Designing a minibinder against a flavodoxin domain

An exposed strand edge beside a helix poses a mixed chemical problem: backbone groups need hydrogen-bond partners, nonpolar side chains need cover, and nearby charges need water or a countercharge. Such was the site on this target, a flavodoxin domain-containing protein from a Caldilineaceae bacterium.

Target sequence: MTNILIVYGSGEGQTAKVAWEIAETLTKHDAQVDLFQGTDVPPGLDLSGYDGVIIGASIHLGKYQPYMLDYARRHGQSLSEMPAAFFSVCLTAAGDSPEERAQVAEYLATWTQETGWEPALVGSFAGALRYTQYGFIKRFIMRGIAKKSTGDVDTSRDYEYTDWESVAEFATNFLMLVQARQEVTA

Starting binder, 67 residues: QRLSYSDAFALVRKFLKERGFDPKDVKSIVMRERSDDDGRVVVVYVRVLDPDGDTETFVLKVPIPRQ

The predicted pose of the binder on its target:
């Protein structure tokens, strides 16, 4: 039996949707899955009780959520000693220009540098523009960003850019890594 | 054969949607397999943040289909 932990940070809910799709995919492949938002992880939760761990975080105004960086940093040794994957959600990943790809790569490098953990598998997923949920200031800022990237500037509606097939593939690829590790250590 | 964890997760998603909770409102989902008098079940502990800012816990039992 394979037990997977998912810990994620989400501001607008898109990272939570990604985490849930990962969990759904894993459960369809016979894994037991526990999910926690990074702000609600029980103190003293022992990662060694899981066969694999997935950490998810999103970019907000150019930075990963500090509480997710702190969580992964505190657990960096454990994450490095077991099958552990990271997924990133950011609007920039919706674009396909060399500049946007370079920015996504920079975000991922910053994650590794700040946590001290090199994930065994990395997923990078496009997020969403949730204009209808933004306050005035954030809407103005996000419209400016979207104008240079996706071109979706109609703030009366929301846009979702996530490639759900890629999310499911990330989940099955990670499960394969976990199961391969179980065979070696069995 | 389809496994009880997939059925349990699908039931949790439906249960939460019917009560107006989105994924962003969910703090945790913990699944455990148990045995009771009626056979094997998946017990799912779901913690959500309600509109008043309080955490609420739901416990769902999803029977494992007999072979």
């Amino acid at each position: 039996m394979t037990n997977i932990l998912i810990v994620y940070g989400s501001g607008e809910g898109q990272t939570a949707k990604v985490a849930w799709e990962i969990a759904e995919t894993l459960t369809k492949h016979d894994a037991q899955v526990d999910l926690f938002q990074g702000t609600d992880v029980p103190p003293g939760l022992d990662l060694s009780g899981y066969d694999g761990v997935i950490i998810g975080a999103s970019i907000h105004l150019g930075k990963y959520q500090p509480y997710m960086l702190d969580y992964a940093r505190r657990h960096g040794q454990s994450l490095s000693e077991m099958p552990a994957a990271f997924f990133s959600v950011c609007l920039t990943a919706a674009g396909d220009s060399p500049e946007e790809r370079a920015q996504v790569a920079e975000y991922l490098a910053t994650w590794t540098q700040e946590t001290g953990w090199e994930p065994a598998l990395v997923g990078s997923f496009a997020g969403a523009l949730r204009y209808t949920q933004y306050g005035f200031i954030k809407r103005f800022i996000m419209r400016g960003i979207a104008k240079k990237s996706t071109g979706d500037v109609d703030t009366s509606r929301d846009y979702e850019y996530t490639d759900w097939e890629s999310v499911a593939e990330f989940a099955t690829n990670f499960l394969m890594l976990v199961q391969a590790r179980q065979e070696v250590t069995a | 054969q389809r496994l009880s964890y997939s059925d349990a997760f699908a039931l949790v998603r439906k249960f939460l949607k019917e009560r107006g909770f989105d994924p962003k409102d969910v703090k945790s989902i913990v699944m455990r397999e148990r045995s009771d008098d009626d056979g094997r079940v998946v017990v799912v502990y779901v913690r959500v943040l309600d509109p008043d800012g309080d955490t609420e816990t739901f416990v769902l039992k999803v029977p494992i289909p007999r072979q």

All structures and outcomes here came from a structural model, so they are plausible predictions that no experiment has checked.

At the start, the binder's first helix lay against the target helix carrying W20, E24 and T27, while its first strand paired with the target strand running from Q32 to Q37. Each variant was made from the best binder so far, the incumbent, and compared with it.

1. Y5F strengthened the modelled interaction and became the incumbent. In the binder's first helix, tyrosine had rested against target M1, T27, A31 and Q32, hydrogen bonding to the last. Phenylalanine gave up that bond but kept the packing, and binder S6 gained contact with target T27. The ring apparently mattered more than the hydroxyl, whose bond may not have repaid the cost of leaving water.

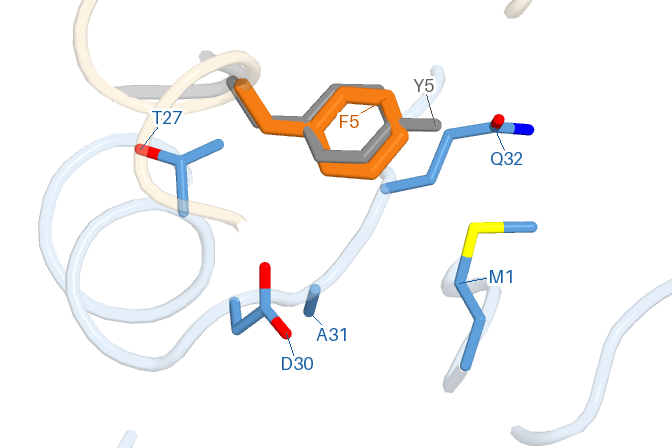
Y5F beside target M1, T27, A31 and Q32, with the old side chain gray, the new one orange and target residues blue. Throughout, dashed lines are the polar contacts of just the one model drawn; the text counts only contacts that most of the models share.

2. M31F underperformed in silico. This first-strand position kept its backbone hydrogen bonds to target Q32 and D34 but lost contact with T27, and binder F5 lost target A31. A rigid ring probably fitted less well than flexible methionine.

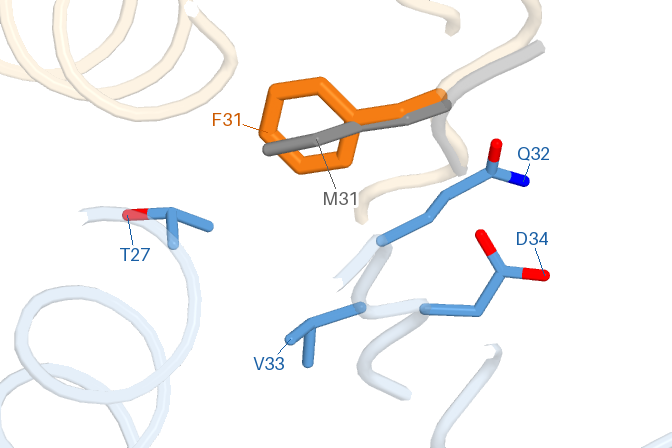
M31F with target T27, Q32, V33 and D34.

3. S6G left the modelled interaction about the same and was not kept. Serine, in the first helix, had touched target T27 and K28. Glycine instead made a backbone hydrogen bond to T27, while binder F5, F9 and M31 picked up contacts that may have offset the lost side chain.

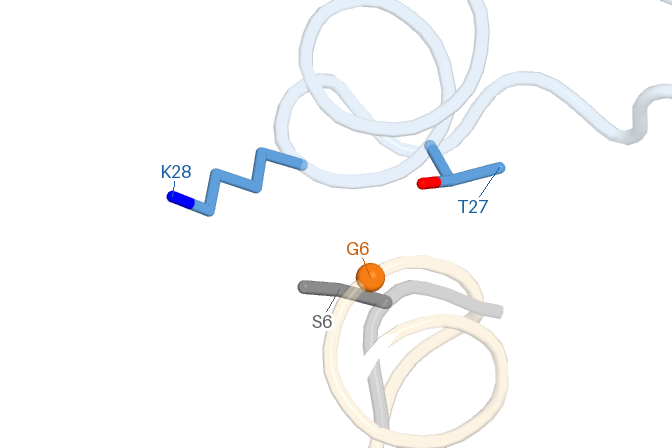
S6G beside target T27 and K28.

4. With S28L, the modelled interaction weakened. Both serine and leucine at this strand position lay against target F36, so the contacts did not explain the loss. An aromatic neighbour was no guarantee that a greasier residue would help.

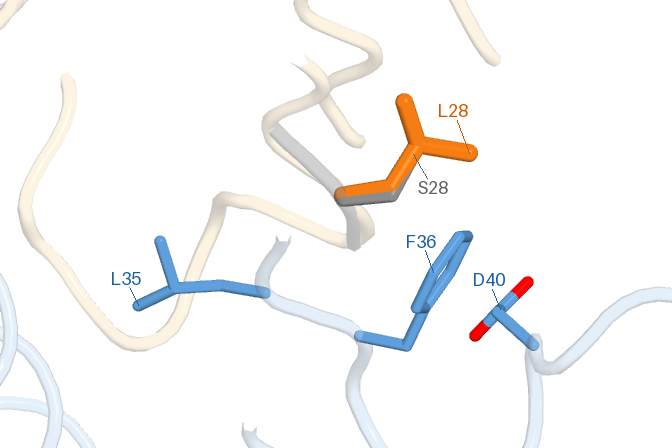
S28L near target L35, F36 and D40.

5. K24E performed on a par with the incumbent in silico, and lysine stayed. This loop residue kept its backbone hydrogen bond to target Q37 and added a contact with target G13. Bonding through the backbone may explain why reversing the charge mattered so little.

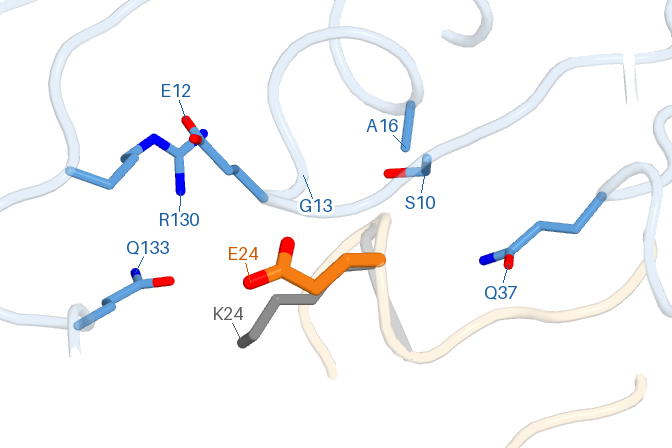
K24E amid target residues including G13, A16 and Q37.

6. R2H+V30M+M31L made the modelled interaction much weaker. Near the binder's N-terminus, histidine only grazed target D30, where arginine had packed. On the strand, M30 still met target D34 and F36, but L31 lost methionine's packing and backbone bonds. Binder K24 and V26 also lost their bonds to target Q37, though other bonds formed nearby. The strand pairing seemed disturbed, but no single replacement could be blamed.

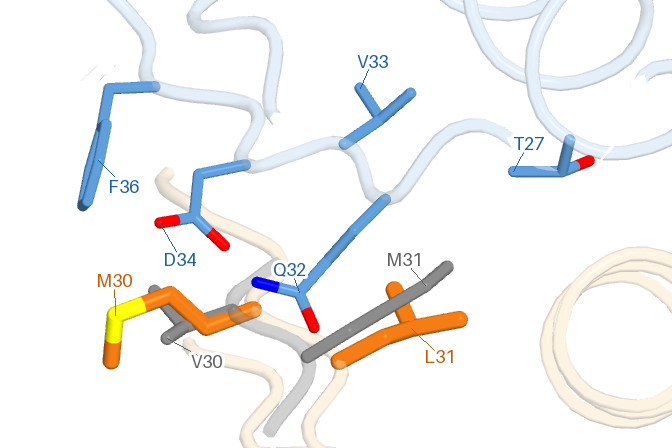
M31L and V30M with target T27, Q32, D34 and F36.

7. S6A+P23L+R32S underperformed the incumbent in silico. Alanine preserved serine's contacts, leucine in the loop lost target A16, and serine on the strand gave up arginine's salt bridge to target D34. Either loss could have contributed.

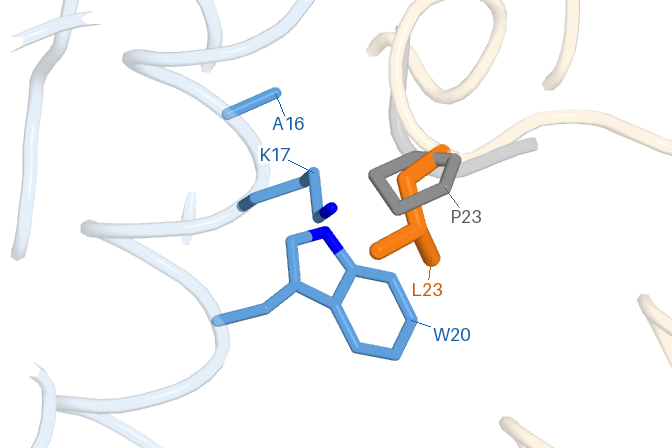
P23L beside target A16, K17 and W20.

8. F5Y+I29N+E33K gave a weaker modelled interaction. Tyrosine regained its bond to target Q32 but lost A31. On the binder strand, N29 kept the backbone pairing with target L35 yet no longer reached W20 as isoleucine had, while position 33 stayed peripheral. Tyrosine had already fared worse than phenylalanine on its own, and uncovering the target tryptophan may have added to the cost.

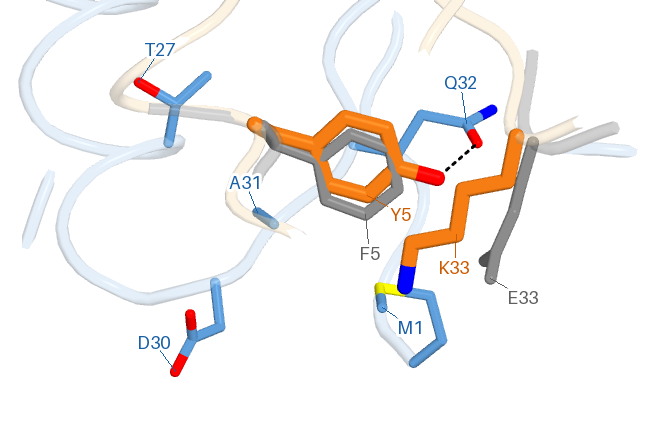
F5Y and E33K near target M1, T27, A31 and Q32.

9. F9E underperformed by a wide margin in silico. From the first helix, phenylalanine had covered target W20, A23 and E24; with glutamate, the binder could not be placed reliably. The likely cause was the exchange of a large nonpolar surface for a negative charge close to the target's own E24.

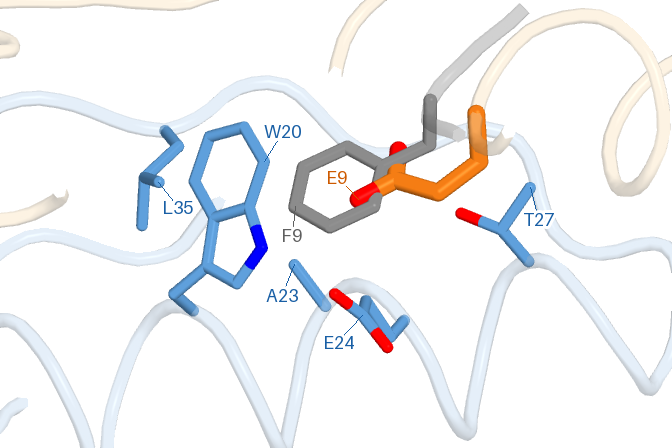
F9E with target W20, A23 and E24.

10. P23V made no appreciable difference in silico, so proline remained. Valine held on to target A16 and W20 while losing K17, suggesting that another compact nonpolar residue could serve in this loop.

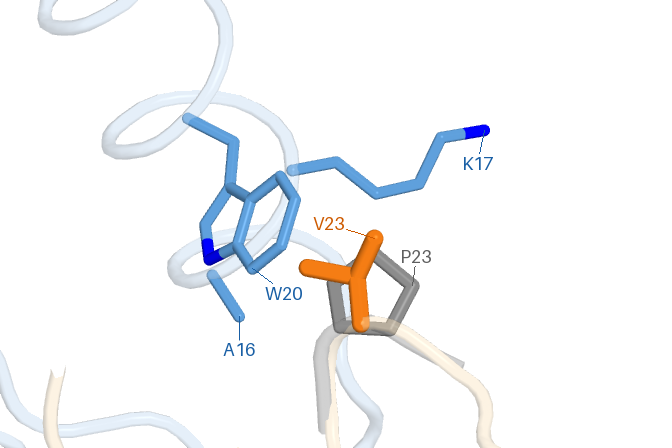
P23V beside target A16, K17 and W20.

11. After F5V, the modelled interaction was far weaker. Valine reached only target T27, leaving M1, A31 and Q32, and binder I29 lost its packing against target L35. Hydrophobicity alone was evidently insufficient at position 5, which seemed to need the reach of a ring.

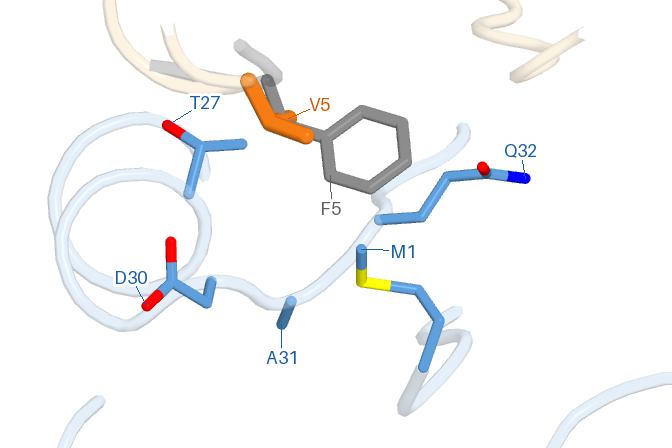
F5V among target M1, T27, A31 and Q32.

12. I29R+M31K+E33H greatly underperformed in silico, yielding no dependable binding geometry. Binder I29 had nestled against target W20 and L35, and M31 against T27, whereas E33 had hardly engaged. Placing charges at the nonpolar strand positions was a plausible cause, although these replacements were not tested separately.

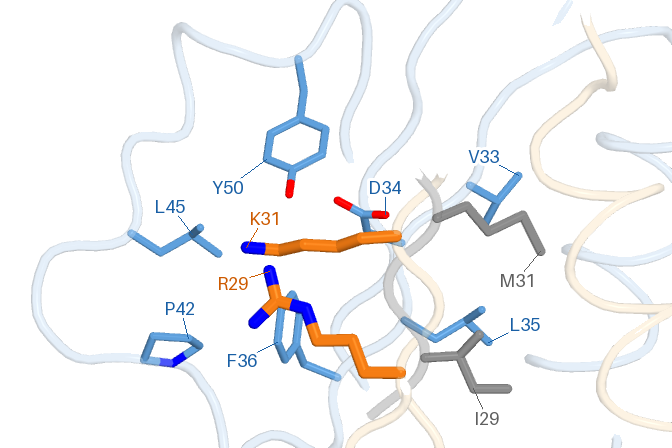
I29R and M31K laid onto the incumbent's pose, near target V33, D34, L35 and F36.

13. V30I left the modelled interaction essentially unchanged and was set aside. Both branched side chains lay across target D34 and F36 from the binder strand, and the extra carbon found no new partner.

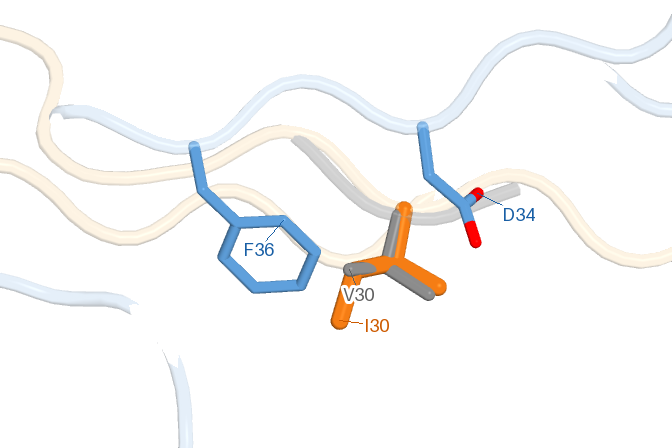
V30I against target D34 and F36.

14. V26L+K27N+E33I sharply weakened the modelled interaction, leaving the binder's position uncertain. Where the loop entered the strand, V26 had touched target W20, K27 had touched target D40, and both had made backbone bonds to target Q37. Altered side chains may have unsettled this junction, but their individual effects were unresolved.

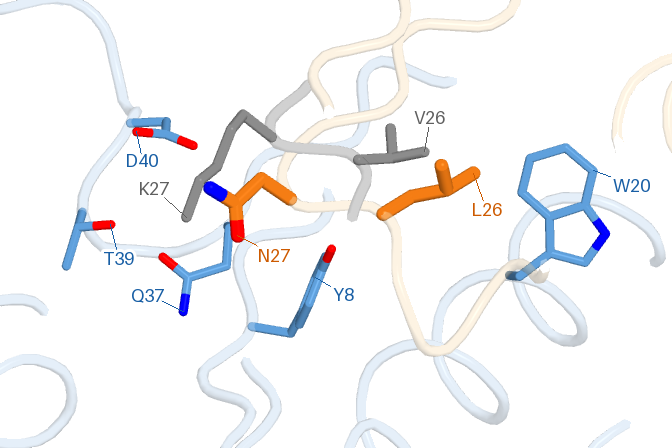
K27N and V26L with target Y8, W20, Q37 and D40.

15. F9I+K24Y+V26R also underperformed heavily in silico, and no trustworthy complex emerged. Binder F9 and V26 had both bordered target W20, while K24 had bonded to target Q37. Removing a ring and introducing a charge around the tryptophan probably spoiled its cover, though the tyrosine could also have contributed.

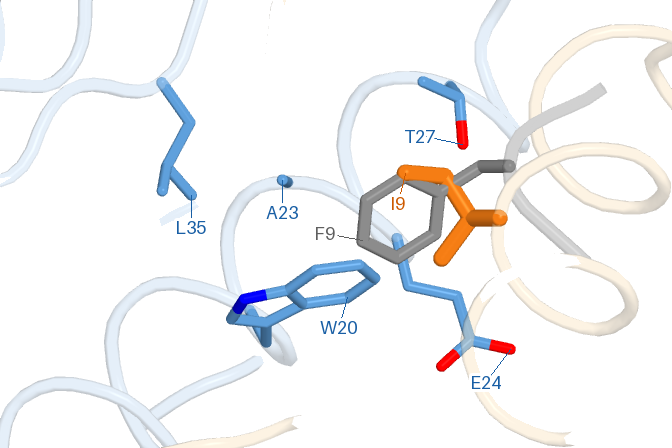
F9I near target W20, A23 and E24.

16. L3P+R13K+L16V outperformed the incumbent in silico and replaced it. In the first helix, K13 kept arginine's contact with target W20 and its salt bridge to E24, and added packing against that glutamate. The smaller V16 still reached target W20. Proline in the N-terminal loop shed leucine's marginal contacts, and binder P23 lost target K17. A closer fit at the glutamate may have helped, but the gain belonged to the replacements as a group.

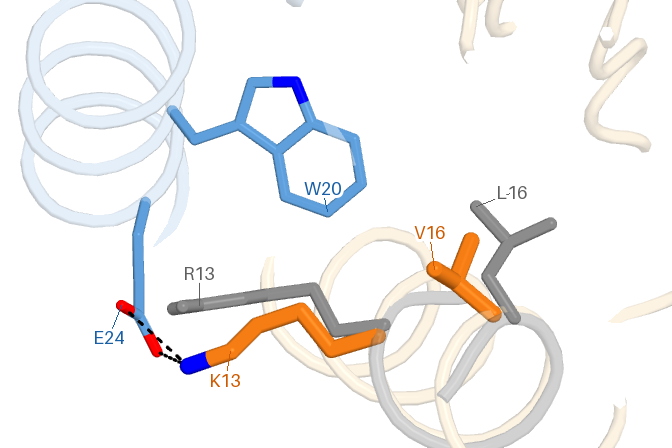
R13K and L16V beside target W20 and E24.

The best design overall carried L3P+Y5F+R13K+L16V. It far outperformed the starting binder in silico, and its interface was predicted with confidence.

Final sequence: QRPSFSDAFALVKKFVKERGFDPKDVKSIVMRERSDDDGRVVVVYVRVLDPDGDTETFVLKVPIPRQ

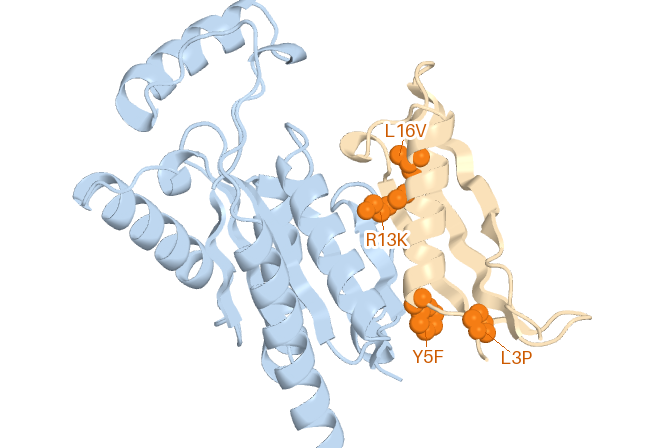
The final complex, with the target pale blue, the binder pale orange and side chains that differ from the start as orange spheres.

The predictions favored nonpolar cover for target W20, supplied by phenylalanine at binder position 9 and aliphatic residues at 16, 23, 26 and 29. They also favored phenylalanine over tyrosine or valine at binder position 5, and flexible methionine at 31, both against target T27. Backbone bonds from binder positions 24, 26, 27, 29 and 31 secured the strand edge. Around this core, binder R2, K13, R32 and R47 paired with target D30, E24, D34 and D40, respectively.

Binder positions 6, 23, 24 and 30 tolerated the single replacements tried, without predicted gain. The changes to avoid were a charge at 9, a small side chain at 5, a ring at 31 and leucine in place of serine at 28. Less certainly, because the evidence came from combined replacements, the predictions also disfavored polar or charged residues at 26 and 29.